# Substitutions in an antibody Fv against a hemerythrin-like domain-containing protein

The binder covered a largely helical surface of a hemerythrin-like domain-containing protein, where a run of acidic side chains lay alongside hydrophobic patches. All structures and binding outcomes described here were computed, and none was measured experimentally.

Target sequence: MMNLTTHLSAVHRHCDDSFAALEQAVRQQDWAGADALCASFCEEMAQHFADEENRLFQALEAATGMRGGPTAVMRFEHEQMRELMEDLNRDLLQRDARGVAATCDTLLVLMQQHNMKEENILYPMCDSRIPDAATLLQELRHVTP

Starting Fv: VH: QVQLQESGPGLVKPSETLSLTCTVSGFSVGDYHRHWVRQAPGKGLEWLGVILDNGYASYNTPFTSRLTISVDTSKNQFSLKLSSVTAADTAVYYCARGDLTTIPHWGQGTLVTVSS VL: EIVLTQSPDFQSVTPKEKVTITCRASQSLLLFLHWYQQKPDQSPKLLIKHASRLMSGIPSRFSGSGSGTDFTLTINSLEAEDAATYYCQQLGAGSATFGQGTKLEIK

Structure prediction before any mutation:
Amino acid sequence: MMNLTTHLSAVHRHCDDSFAALEQAVRQQDWAGADALCASFCEEMAQHFADEENRLFQALEAATGMRGGPTAVMRFEHEQMRELMEDLNRDLLQRDARGVAATCDTLLVLMQQHNMKEENILYPMCDSRIPDAATLLQELRHVTP
Amino acid sequence: QVQLQESGPGLVKPSETLSLTCTVSGFSVGDYHRHWVRQAPGKGLEWLGVILDNGYASYNTPFTSRLTISVDTSKNQFSLKLSSVTAADTAVYYCARGDLTTIPHWGQGTLVTVSS
Amino acid sequence: EIVLTQSPDFQSVTPKEKVTITCRASQSLLLFLHWYQQKPDQSPKLLIKHASRLMSGIPSRFSGSGSGTDFTLTINSLEAEDAATYYCQQLGAGSATFGQGTKLEIK
Repeated sequence: MMNLTTHLSAVHRHCDDSFAALEQAVRQQDWAGADALCASFCEEMAQHFADEENRLFQALEAATGMRGGPTAVMRFEHEQMRELMEDLNRDLLQRDARGVAATCDTLLVLMQQHNMKEENILYPMCDSRIPDAATLLQELRHVTP
Repeated sequence: QVQLQESGPGLVKPSETLSLTCTVSGFSVGDYHRHWVRQAPGKGLEWLGVILDNGYASYNTPFTSRLTISVDTSKNQFSLKLSSVTAADTAVYYCARGDLTTIPHWGQGTLVTVSS
Repeated sequence: EIVLTQSPDFQSVTPKEKVTITCRASQSLLLFLHWYQQKPDQSPKLLIKHASRLMSGIPSRFSGSGSGTDFTLTINSLEAEDAATYYCQQLGAGSATFGQGTKLEIK
């Protein structure tokens, strides 16, 4: 059965695939390819963060009355990842292969830790606590393919 | 140019509420993270809290029961209220803007003394 | 709660010497450790973000290194204007902390 957990976890797998393609392009020193893949990856991440912050987290916060709980941690980790993506774009512009590799390594660790918390804790909480979870799922699937 | 300026009473009586306002220019107060940091005389920097661009606030643990940070977008201001103050709350108070995870822009600071 | 411990608390230094200040975190910060300079009667100034990224306008004699729990600020060939208090700072899990500070004075 499709729910918020399965849908949003699949979005994470898509972002993971985009990131892996970017890492491959950098290893191959395909800088034009890396530029395009980085732009794609950053756009996909920005849309995913916006969907979560503006729809999912807001709905859970309203349903639970908790604003300083797990959604606060996730919002802050989104800020950390945004900063790393800015650094990544700067490093790519400068063709700084060492900087790109270091930033990608850090971003990978943060993404894996973040996604594990969302997939194992936050998304199941959203499915159980949000009264109109099925309606929200349809909004996420139709508005942001 | 990004500018932040603190304003408010320089003297507050014990047990009352310390209230400060930060007036900003060169950016919209709603677009960035807004921090309050303080420094007691002769002491180090102490982060008090932040209000995020979506209105969510997070406070340093010792202050969670006494501290409120709020935003007034119509006046391009954000504010701090610290209730039940004691002499230990005497400090220079800074407002600041964080771009993402850092705090690159600071006000000049304002001394608030808590005394009878 | 993340605790940042700087070393040393105070150091009296001679111009042109190399100065090293350390910051140890109670938990891994990855690269999210930042350094600030505060001169007497002034607001703090961000010198270095993400452990090693020097901010625009900061002299190249300043550098930062480290990741995880151990971080270092280095000033190569100290100048008199570098007399200040230096703070490391982290932002994580919706809160920030500063180290206790390291005061540098010129002999």

Residues were numbered sequentially along each chain. At the start, the heavy chain met target R67, G68, E79, Q80, R82 and E83, while the light chain covered target F76, L84, T106 and L110 and formed salt bridges with D87 and D91. Each round made one substitution in the working design, the best variant up to that point.

## Round 1: heavy-chain N54Q

Against the target, the N54Q variant was predicted to perform far worse than the starting design. The CDR-H2 asparagine only grazed target R75, and with glutamine the Fv could not be placed reliably. So slight a contact did not explain the loss.

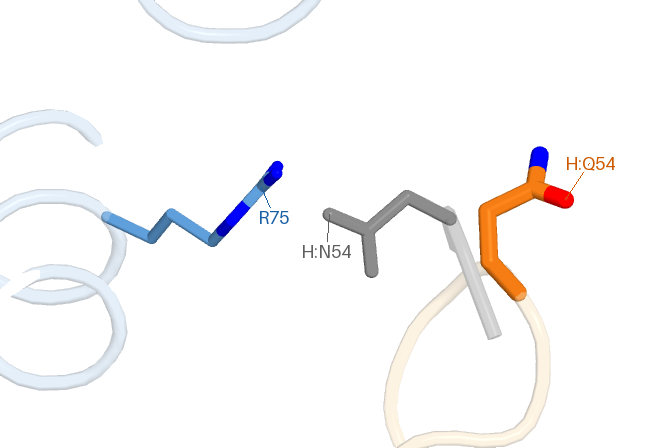
Heavy-chain N54Q beside target R75, with the old side chain in gray, the new one in orange and the target in blue. Each close-up shows one of several predicted models, with close polar atoms joined by dashes; some don't hold up in repeat predictions, and the text doesn't count them.

## Round 2: light-chain L30I

The L30I variant performed worse in the prediction than the working design. The CDR-L1 leucine rested on target T106 and L110, whereas isoleucine gave no dependable binding geometry. Both are hydrophobic, so the patch probably distinguished them by shape, isoleucine branching closer to the backbone.

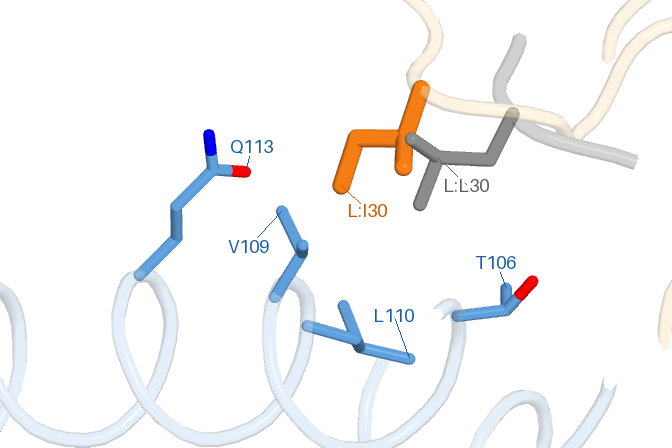
Light-chain L30I with target T106, V109, L110 and Q113.

## Round 3: light-chain F32I

F32I was a predicted winner by a wide margin and entered the working design. The CDR-L1 phenylalanine had packed against target Q80, L84 and L110, and isoleucine kept Q80 and L84. Heavy-chain Y56 gained packing against target E61 and R75, and heavy-chain S58 against F76, although light-chain K49 lost its salt bridge to D87. The smaller side chain may have let the whole Fv seat better.

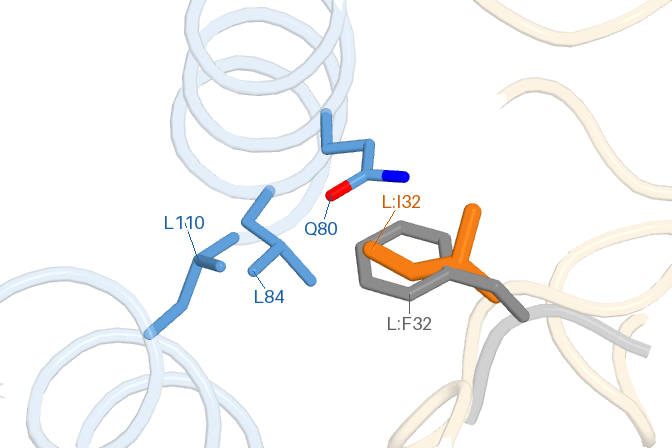
Light-chain F32I with target Q80, L84 and L110.

## Round 4: heavy-chain G98Q

Predicted affinity was compromised by G98Q. The CDR-H3 glycine had no persistent target contact, while glutamine brushed target F76 and the Fv shifted. Despite some new contacts, heavy-chain Y56 left target E61, A72 and R75, suggesting that the added bulk displaced more useful packing.

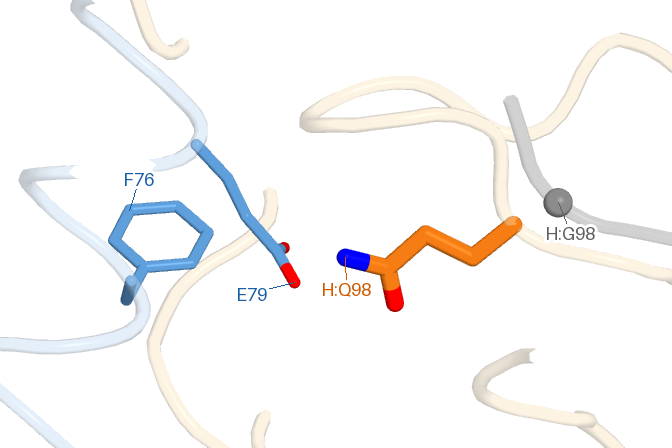
Heavy-chain G98Q with target F76 and E79.

## Round 5: light-chain R53K

R53K, when placed in the working design, shifted computed binding very unfavorably. The CDR-L2 arginine lay against target D87 and formed salt bridges with both D87 and D91. Lysine preserved the charge but left the complex poorly defined, so the reach and forked head of arginine probably mattered.

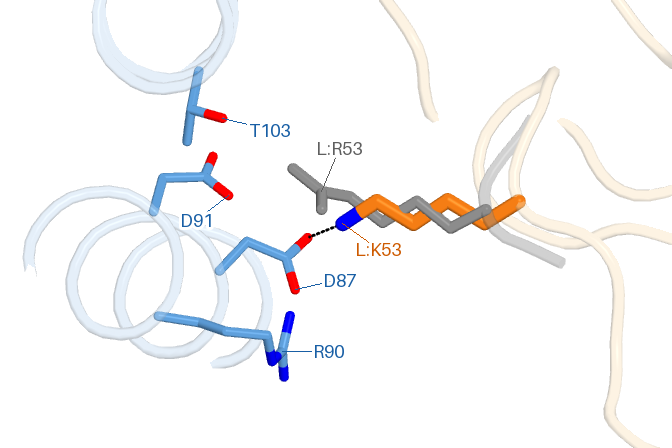
Light-chain R53K with target D87, R90, D91 and T103.

## Round 6: heavy-chain H33F

H33F was strongly unfavorable for predicted binding. The CDR-H1 histidine formed a hydrogen bond to target E79, and the variant had no trustworthy pose. Phenylalanine cannot make that bond and would presumably leave the carboxylate facing a nonpolar ring.

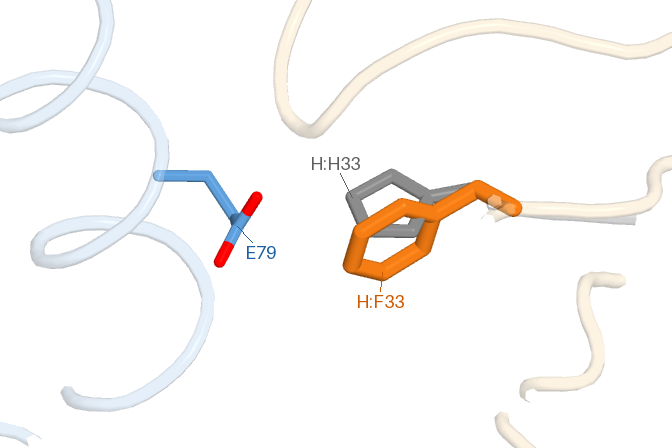
Heavy-chain H33F, laid onto the earlier design's pose, with target E79.

## Round 7: light-chain G92A

The G92A variant was expected to perform far worse than the working design. The CDR-L3 glycine lightly touched target F76 and Q80, and adding a single methyl group made the placement of the Fv uncertain. Either space was tight or the loop needed a backbone conformation accessible mainly to glycine.

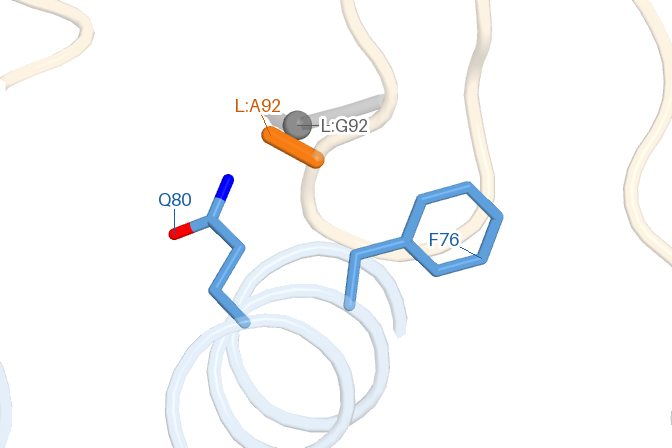
Light-chain G92A, laid onto the earlier design's pose, with target F76 and Q80.

## Round 8: heavy-chain T101Y

As modelled, the T101Y variant performed far worse than the working design. The CDR-H3 threonine sat against target E79 and Q80 and hydrogen-bonded to E83 through both backbone and side chain. Tyrosine yielded no reliable complex, probably because its ring was too large for so close an approach to the helix.

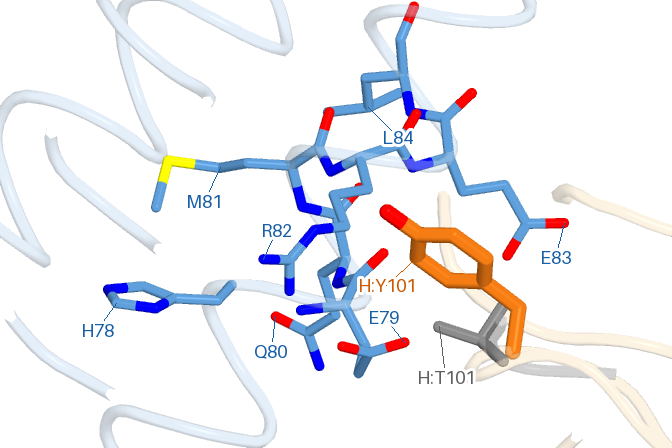
Heavy-chain T101Y, laid onto the earlier design's pose, with target H78 through L84.

## Round 9: light-chain H50N

H50N was a winner for predicted binding and was carried forward with light-chain F32I. Like the CDR-L2 histidine, asparagine packed against target E83 and hydrogen-bonded to D87, but it no longer packed against D87. The adjacent framework residue, light-chain K49, gained salt bridges to target E86 and D87. The smaller amide may have given that lysine better access to the acids.

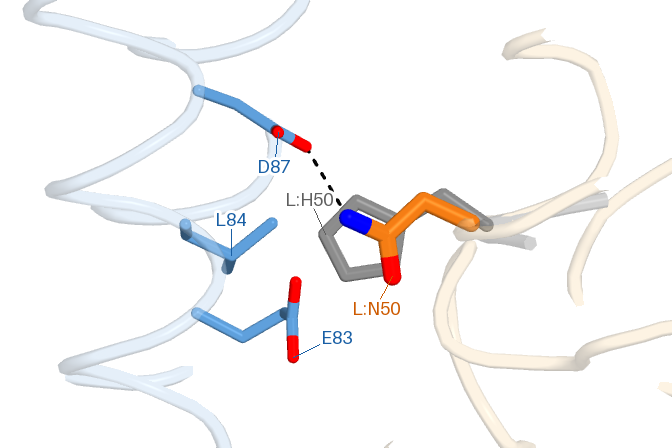
Light-chain H50N with target E83, L84 and D87.

## Round 10: light-chain G94T

Computed affinity was severely compromised by G94T. The CDR-L3 glycine skimmed target A72, V73 and F76, whereas threonine held no consistent contact and the Fv moved. Heavy-chain N54 and Y56 gained contacts with target loop residue R67, but heavy-chain H33 lost its bond to E79, and Y56 left E61 and A72. The loop contacts apparently did not make up for those lost on the helices.

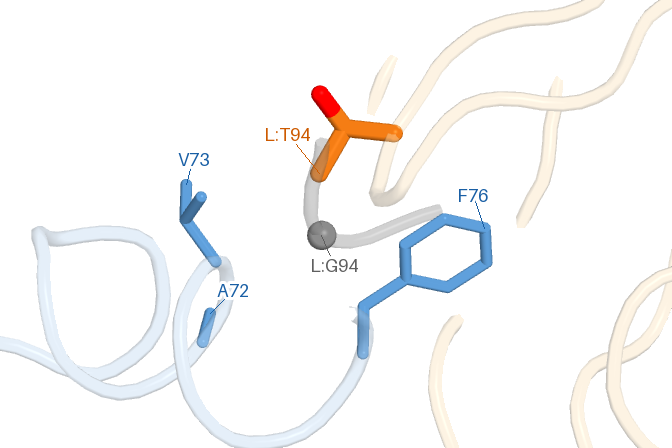
Light-chain G94T with target A72, V73 and F76.

## Round 11: heavy-chain L100R

Placed in the working design, L100R shifted predicted binding favorably and was retained. The CDR-H3 leucine had lain across target R82, E83 and E86. Arginine packed against E79, R82 and E83 and formed a salt bridge with E79, while light-chain N50 gained a hydrogen bond to E83. A polar side chain seemed to suit this charged stretch, even though it brought a positive charge near target R82.

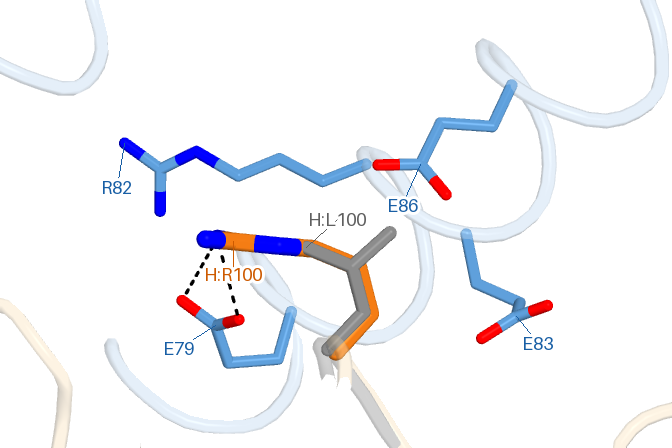
Heavy-chain L100R with target E79, R82, E83 and E86.

## Round 12: heavy-chain R100N

R100N was about neutral for modelled binding, so arginine stayed. Asparagine kept the packing against target R82 and E83, exchanged the E79 salt bridge for a hydrogen bond to E86, and removed the like charge near R82. The salt bridge therefore appeared replaceable by other polar contacts with the acidic helix.

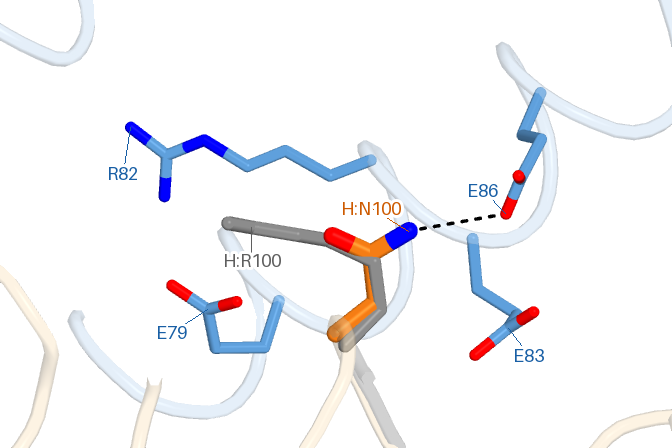
Heavy-chain R100N with target E79, R82, E83 and E86.

## Round 13: light-chain G92Y

The G92Y variant was predicted to perform far worse than the working design. Where glycine had grazed target F76 and Q80, tyrosine made only glancing contact with E77, Q80 and K117. Heavy-chain H33 and L52 gained packing against target F76, but H33 lost its hydrogen bond to E79, suggesting a disturbance that spread across the interface.

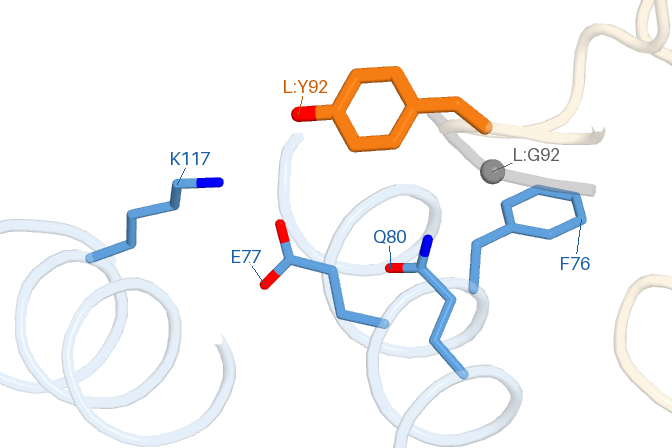
Light-chain G92Y with target F76, E77, Q80 and K117.

## Round 14: light-chain G92N

In the calculation, the G92N variant also performed far worse than the working design. Asparagine kept only a faint contact with target Q80, and heavy-chain H33 and Y56 lost their hydrogen bonds to target E79 and R67. Small, aromatic and polar replacements had all fared badly, pointing to a need for glycine itself.

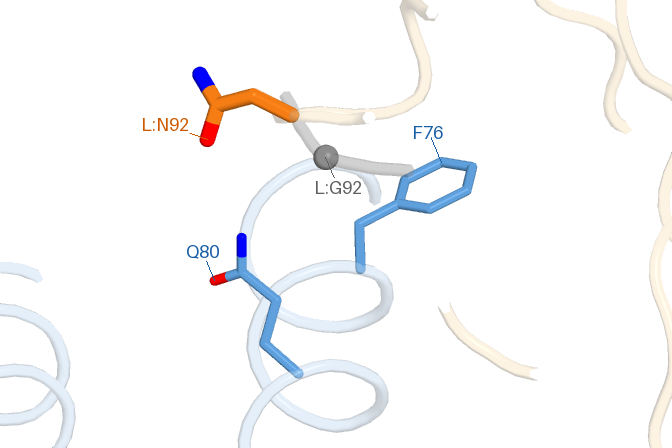
Light-chain G92N with target F76 and Q80.

## Round 15: heavy-chain V50M

V50M was a predicted loser by a wide margin. The CDR-H2 valine scarcely reached target F76, whereas methionine packed against it, and heavy-chain A57 lost its backbone hydrogen bond to target R67. These modest changes did not account for the size of the loss.

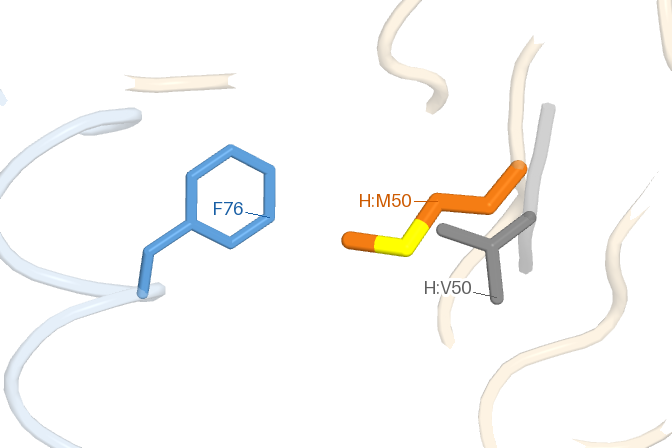
Heavy-chain V50M with target F76.

## Round 16: light-chain G94I

Expected affinity was compromised by G94I. Isoleucine traded the light contacts of glycine with target A72, V73 and F76 for a marginal one with G68, and heavy-chain Y56 and A57 lost their hydrogen bonds to target R67. As with threonine, a branched side chain seemed to fit poorly here.

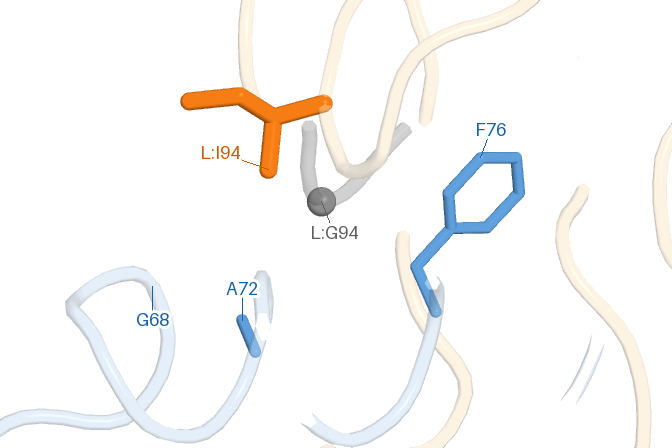
Light-chain G94I with target G68, A72 and F76.

## Light-chain F32I/H50N with heavy-chain L100R

The best design of the series combined light-chain F32I/H50N with heavy-chain L100R. It was predicted to bind far better than the start, and its interface was modelled with confidence.

Final Fv: VH: QVQLQESGPGLVKPSETLSLTCTVSGFSVGDYHRHWVRQAPGKGLEWLGVILDNGYASYNTPFTSRLTISVDTSKNQFSLKLSSVTAADTAVYYCARGDRTTIPHWGQGTLVTVSS VL: EIVLTQSPDFQSVTPKEKVTITCRASQSLLLILHWYQQKPDQSPKLLIKNASRLMSGIPSRFSGSGSGTDFTLTINSLEAEDAATYYCQQLGAGSATFGQGTKLEIK

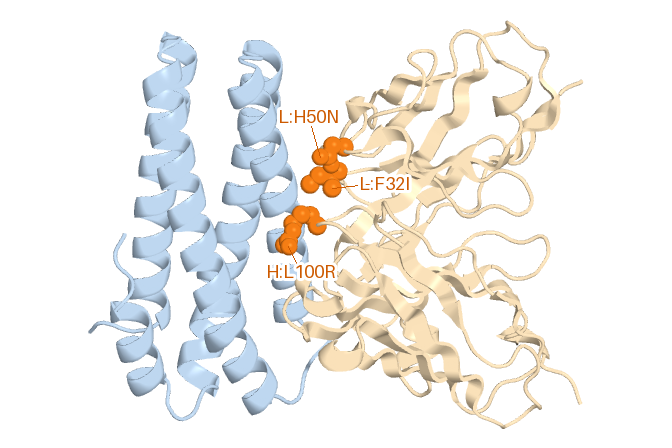
The whole final complex, with the target in pale blue, the binder in pale orange and the side chains that differ from the start as orange spheres.

## What the target asked of a binder

Along the acidic helix, the predictions favored polar partners of a particular size and shape. Heavy-chain H33 hydrogen-bonded to target E79, and the compact heavy-chain T101 to E83. Heavy-chain position 100 did about equally well with arginine or asparagine. Light-chain K49, N50 and R53 together engaged target E83, D87 and D91, with a small amide preferred at 50 and arginine over lysine at 53.

On the hydrophobic patches, the predictions favored fit over bulk: leucine at light-chain 30 against target T106, V109 and L110, and isoleucine at light-chain 32 against Q80 and L84. Target F76 was covered by heavy-chain Y56 and S58 and light-chain L91, none of which was varied.

The predictions argued against adding side chains at light-chain G92 and G94 or heavy-chain G98, lengthening heavy-chain V50 or N54, and placing phenylalanine at heavy-chain 33 or tyrosine at 101. Residues that made little contact with the target were best left small.